# Mutating a minibinder against a type III effector protein

The binder covered a mostly helical surface of a type III effector protein, where alanines, leucines and a phenylalanine lay among polar residues and several arginines.

Target sequence: MTTADQPSTTSANAGGPASFLAAAAALNAIDHALREARQEQKQELESEDLPDSPGPGPEQALASLLLLRQVREQLAGWETGLIETAREAGASWADLAHPLGVASRQAAERRYLRGRPGPAGTTGEQRVQATRERRAAERSTATWARHKAADLRRIAGQITALTDLPATARLPVDRLHAALAQNDPAELVGPLHDTRPYLTSTHPDLAAQLDTLTPP

Starting binder, 94 residues: SSLEKMERVLERLTSLLNYLREKARKGEYKQSIINDVLDKFEEVMATIGGPDFVDEVREALSFLDPKDQMIRLIHILEGLVRGAILVVKAMRAQ

Structure prediction before any mutation:
Amino acid sequence: MTTADQPSTTSANAGGPASFLAAAAALNAIDHALREARQEQKQELESEDLPDSPGPGPEQALASLLLLRQVREQLAGWETGLIETAREAGASWADLAHPLGVASRQAAERRYLRGRPGPAGTTGEQRVQATRERRAAERSTATWARHKAADLRRIAGQITALTDLPATARLPVDRLHAALAQNDPAELVGPLHDTRPYLTSTHPDLAAQLDTLTPP
Amino acid sequence: SSLEKMERVLERLTSLLNYLREKARKGEYKQSIINDVLDKFEEVMATIGGPDFVDEVREALSFLDPKDQMIRLIHILEGLVRGAILVVKAMRAQ
């Protein structure tokens, strides 16, 4: 009898279909961006009447570099998983040296240990895990906020319209007002929370309404 | 089953791709359309354990104006659909 419902740590994500799809998506978008950049450069070199329009800014390259970081992370996870699979199937570290592009069995083992989430590099791995957990919490909050967008915008509008709050509430209310101008309702969650202490005595109904809008 | 789940993922991603292509063809580059698609994209990826990727996509898109966000998201979804087709074929061959 096998009980396999225990939470698995980071290696499970490296080989699943989500990791393959993410890499395929990022690579396709990067490929399109690079082809578009080469086409624009070729047209500029071939044109005798150069247009006076501004050339592309760095934004496309920056977006592509973020997607490339994702690809590198996926590839590192796949490498670790493939090494483990090969080792479990009986491959020696010497057998792994050539496929990994390193000169020796010792280099192959060091490359594996450097890439593992495990005892080696514990501080770095703790920071990676904490970042992943924080992102998961932020993503859950953001998804919830988009589902509650109308309610969040309604209560933000009510709070920013109040004229009887103390002067100490001015900064939190200004931040809420600025967040209300943003298109993403997730931007409202923090500023709304910051106004709550100023509502409890004079507007307990709004404070109660805000309490019902608690992210999971 | 894993195959049925992947087939549903492929179907939903294809629907999102076609929806965005139609909006882009009409020149409708609203941030609200992009955000709605990103939310549904995240829901789809969550069924296969991949919502972290959608955070990276949102961050990458944040450098771009809405027209370029939509074009880039179309290219991302195209890659996902192609990848999902390969995964489904591999699962069916087992």

Nothing was measured in a lab: structures were computed, and each effect was judged from the predicted interface. Each round mutated the parent, meaning the best design up to that point.

## Round 1: E42->R / A60->E

This pair was predicted to destabilize the complex severely. In the parent, binder E42 rested against target R139, and binder A60 sat among target A63, L66 and L67. The variant could not be placed reliably. Burying a carboxylate in that nonpolar patch was a plausible cause, as was repulsion between the new arginine and target R139.

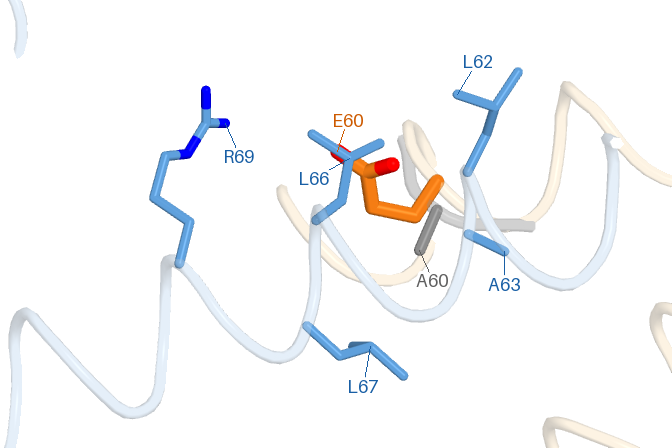
Binder A60->E laid onto the parent's pose near target L62, A63, L66, L67 and R69, with the old side chain gray, the new one orange and target residues blue. The close-ups each come from a single predicted structure, whose polar contacts are dashed; the text counts only contacts that most of the models share.

## Round 2: A60->E / H75->Y

By the model, this variant was far less likely to bind. Binder H75 had lain against target A29 and H32, with a backbone hydrogen bond to target N28. No dependable arrangement emerged after mutation. The recurring glutamate at position 60 was a natural suspect, leaving the tyrosine's own effect unknown.

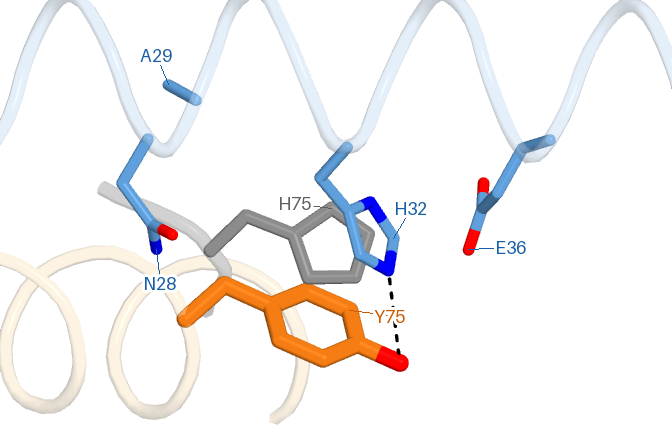
Binder H75->Y with target N28, A29, H32 and E36.

## Round 3: E42->H / H75->S

Predicted binding became much less likely, and the binder's position was uncertain even with A60 intact. Serine may have been too short to cover target A29 and H32, while the other mutation removed a negative charge beside target R139. The starting design remained the parent.

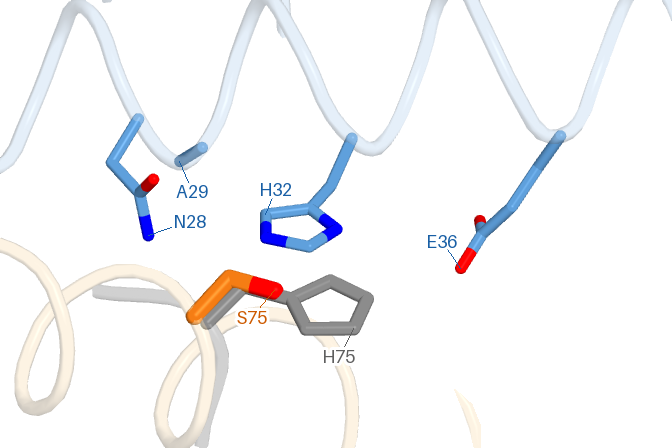
Binder H75->S with target N28, A29, H32 and E36.

## Round 4: E59->K / R72->M

These mutations were predicted to stabilize the complex, and the variant became the parent. Binder R72 had touched target A33 and hydrogen-bonded to target Q60 and the backbone of A29. Methionine instead settled against target A63 and L67. At binder position 59, lysine kept the contact with target L66 but gave up the salt bridge to target R69.

A flexible nonpolar side chain probably suited the alanine and leucine surface well enough to outweigh the lost polar bonds, although neither mutation was tested alone.

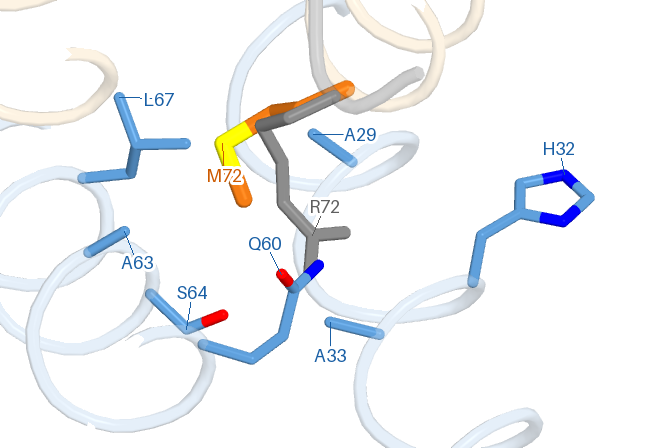
Binder R72->M with target A29, H32, A33, Q60, A63, S64 and L67.

## Round 5: E56->D / L86->I

The predicted stability was essentially unchanged, so the parent stayed. Like the glutamate before it, binder D56 formed salt bridges with target R69 and R135 and a hydrogen bond with target Q70. Binder I86 leaned on target F20, which leucine had only grazed, and binder Q31 and Q69 reached target N183. These added contacts brought no net benefit.

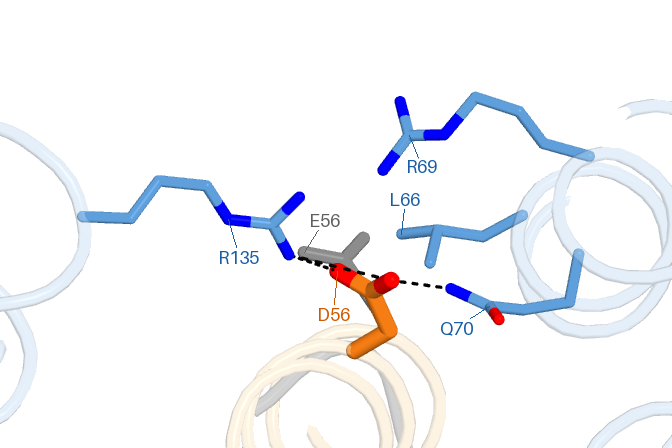
Binder E56->D with target L66, R69, Q70 and R135.

## Round 6: L80->A / L86->I

The model made this variant more likely to bind, and both mutations were carried forward. Binder L80 had pressed against target L21 and A25, whereas alanine only brushed them. Binder I86 again met target F20. Elsewhere, binder M45 gained contact with target A18 and L21, and binder I48 with target P17, while binder M72 left target L67.

Trimming position 80 may have let the binder's second helix approach the target. Isoleucine had brought no gain in round 5, which pointed toward the alanine without isolating it.

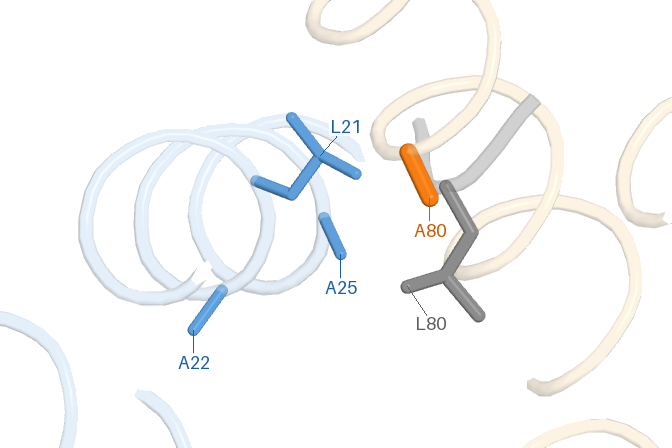
Binder L80->A with target L21, A22 and A25.

## Round 7: F63->Y / D65->N

This variant was modelled as about equally likely to bind and was not kept. Binder F63 had covered target E59, L62, A63 and L66, and tyrosine retained all but E59, so an aromatic ring still lay over the nonpolar residues. Binder position 65, in a loop, had no consistent target partner in either form.

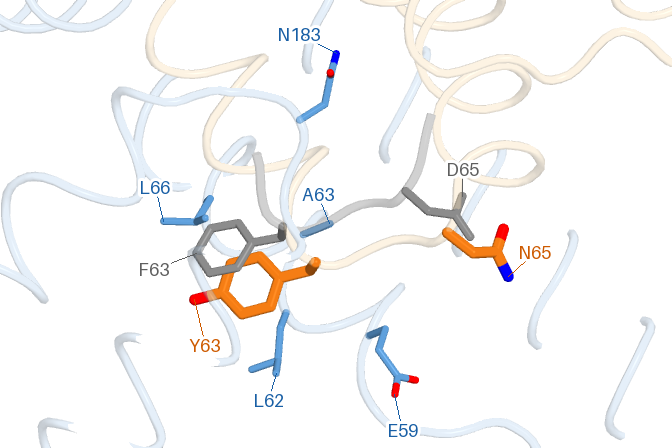
Binder F63->Y / D65->N with target E59, L62, A63, L66 and N183.

## Round 8: F53->M / A60->M

The two methionines were predicted to destabilize the complex greatly. Binder F53 had spanned target A22, A25, A26 and Q70, but methionine reached only A22. Binder M60 kept target A63 and L67 and lost L66, while binder M72 shifted from target A63 to A29.

A broad ring can cover the shallow surface that alanines form, so its loss may have mattered. Extra bulk at position 60 could also have wedged the helices apart.

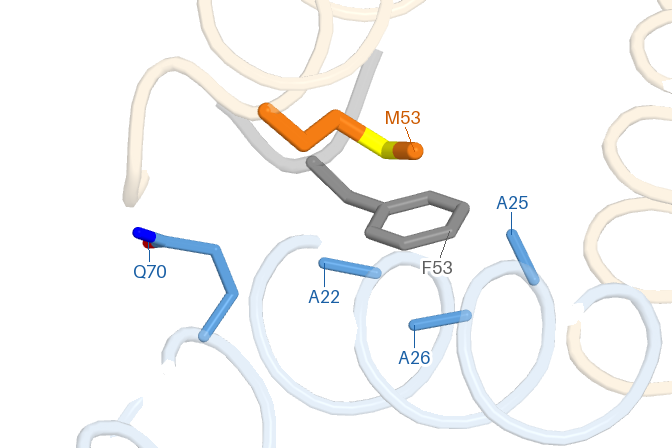
Binder F53->M with target A22, A25, A26 and Q70.

## Round 9: G50->A / F63->L

This pair left the predicted chance of binding about the same, and the parent was retained. Binder position 50 skimmed target A18 before and after. Binder L63 held target L62 and A63 while releasing E59 and L66, and some packing by binder M45, I48 and D55 disappeared. Position 63 apparently did not require a ring.

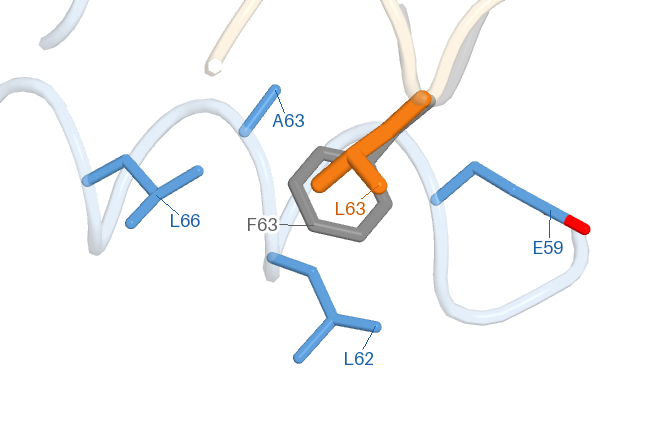
Binder F63->L with target E59, L62, A63 and L66.

## Round 10: S62->H / I86->M

The model indicated no real change in stability, so neither mutation was adopted. Binder position 62 made no lasting target contact as serine or histidine. Binder M86 lay against target F20 as isoleucine had, suggesting that either nonpolar side chain could serve. The salt bridge from binder D55 to target R139 vanished without evident cost.

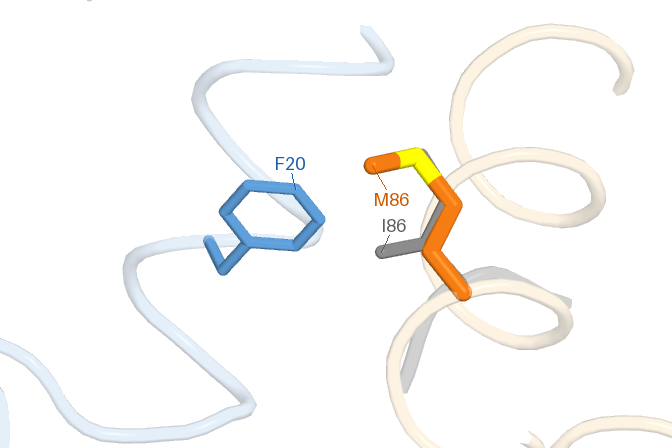
Binder I86->M with target F20.

## Round 11: D55->V / E78->D

Binding was predicted to be about as likely as before, and the parent stood. Valine gave up binder D55's packing and salt bridge with target R139. Binder D78 hydrogen-bonded to target N28, where glutamate had scarcely reached N28 and H32. The changes may have cancelled, or both may have been minor, as polar contacts competing with water often are.

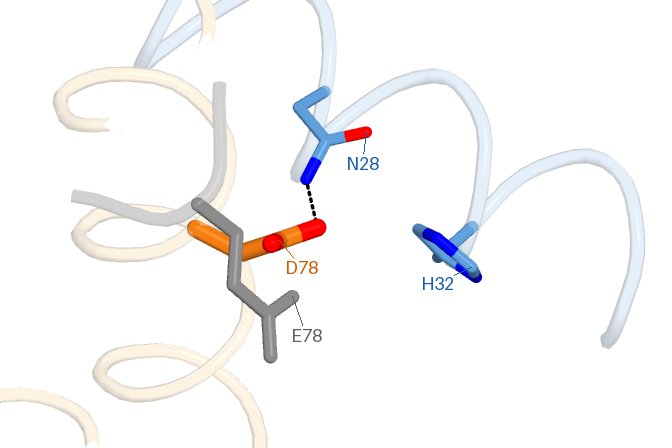
Binder E78->D with target N28 and H32.

## Round 12: I48->Y / E56->T

Together these were predicted to destabilize the complex, and they were discarded. Binder Y48 contacted target P17 and A18, just as isoleucine had. Binder E56 had rested on target Q70 in this parent, but threonine only grazed target L66 and Q70. Binder D52 and D55 both lost their salt bridges to target R139.

Removing an acid near the target's arginines may have hurt, or the larger tyrosine may have nudged the binder out of position.

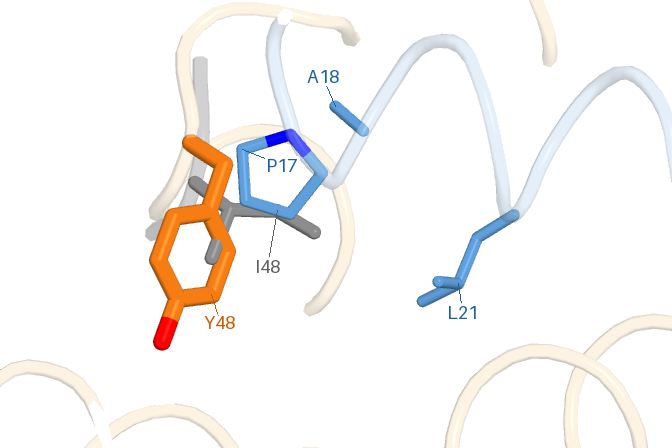
Binder I48->Y with target P17, A18 and L21.

## Round 13: R12->E / F63->R

The computed effect on stability was neutral, leaving the parent in place. Binder position 12 had no regular target partner with either charge. Binder R63 lost the ring's contacts with target A63 and L66, but still lay along target E59 and L62 and formed a salt bridge with that glutamate. Charge pairing possibly compensated for the reduced packing.

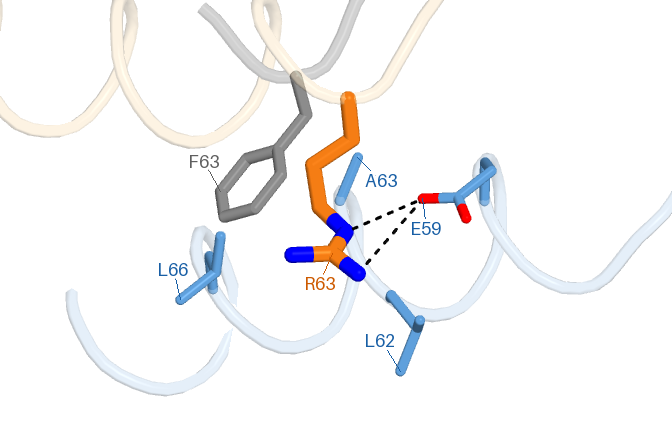
Binder F63->R with target E59, L62, A63 and L66.

## Round 14: A60->R / G83->S

By the model, this variant was much less likely to bind, and it had no trustworthy placement. Arginine probably brought too much bulk and charge to the patch formed by target A63, L66 and L67. Binder G83 had lightly touched target F20, L21 and A24, so serine might have added crowding there.

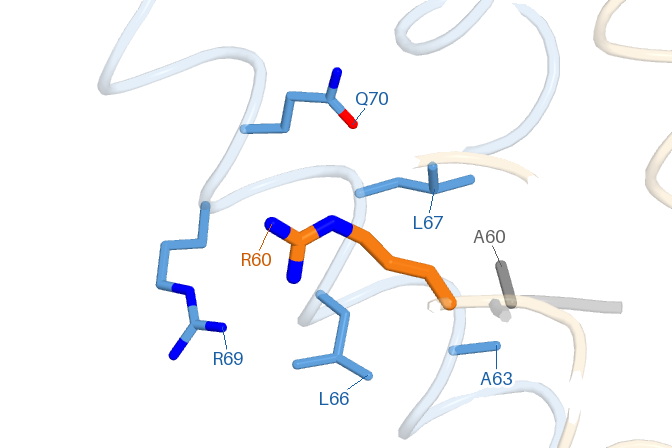
Binder A60->R with target A63, L66, L67, R69 and Q70.

## Round 15: I76->V / G79->L

A large destabilization was predicted for this pair. Binder I76 had bridged target A29 and L67, and binder G79 had just reached target A24, A25 and N28. The variant's contacts could not be determined. Leucine may have collided with the target helix where glycine had allowed close approach, and the shorter valine may have weakened the packing.

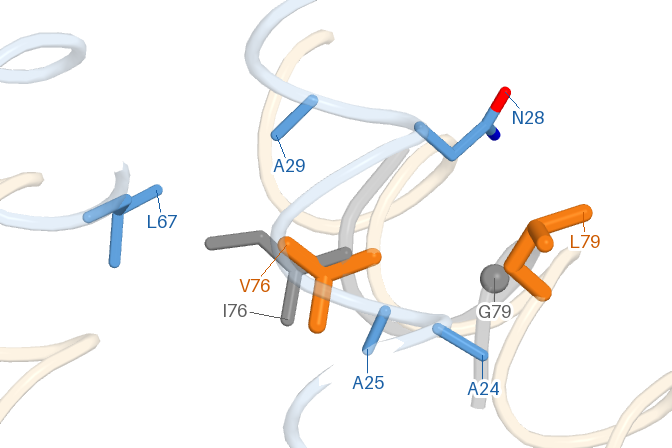
Binder I76->V / G79->L with target A24, A25, N28, A29 and L67.

## The resulting design

The best design came from round 6 and carried E59->K / R72->M / L80->A / L86->I. By the model, it was far more likely to bind than the starting design, and its interface was predicted with confidence.

Final sequence: SSLEKMERVLERLTSLLNYLREKARKGEYKQSIINDVLDKFEEVMATIGGPDFVDEVRKALSFLDPKDQMIMLIHILEGAVRGAIIVVKAMRAQ

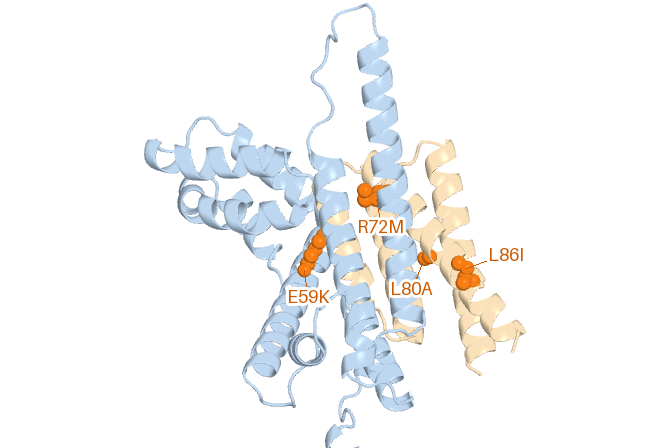
The final complex, with the target pale blue, the binder pale orange and the side chains that differ from the start as orange spheres.

## What this target wants from a binder

The predictions favored closely fitted nonpolar packing. Binder F53 covered target A22, A25 and A26, while binder A60, M72 and I76 met the patch around target A63 and L67. Nonpolar side chains at binder positions 6, 45, 48, 84, 86 and 87 covered the stretch from target P17 to L21, and binder H75 lay against target A29 and H32.

The favored design had small residues at binder positions 60, 79, 80 and 83, and acids at 52 and 56, near target R139 and Q70. Binder position 63 accepted aromatic, aliphatic or positive side chains, and the salt bridge from binder D55 appeared dispensable.

The clearest thing to avoid was bulk or charge at binder position 60, since every such variant fared far worse in the model. Enlarging binder G79 or G83, or replacing binder E42, F53, H75 or I76, also looked risky, though each was tested only alongside another mutation.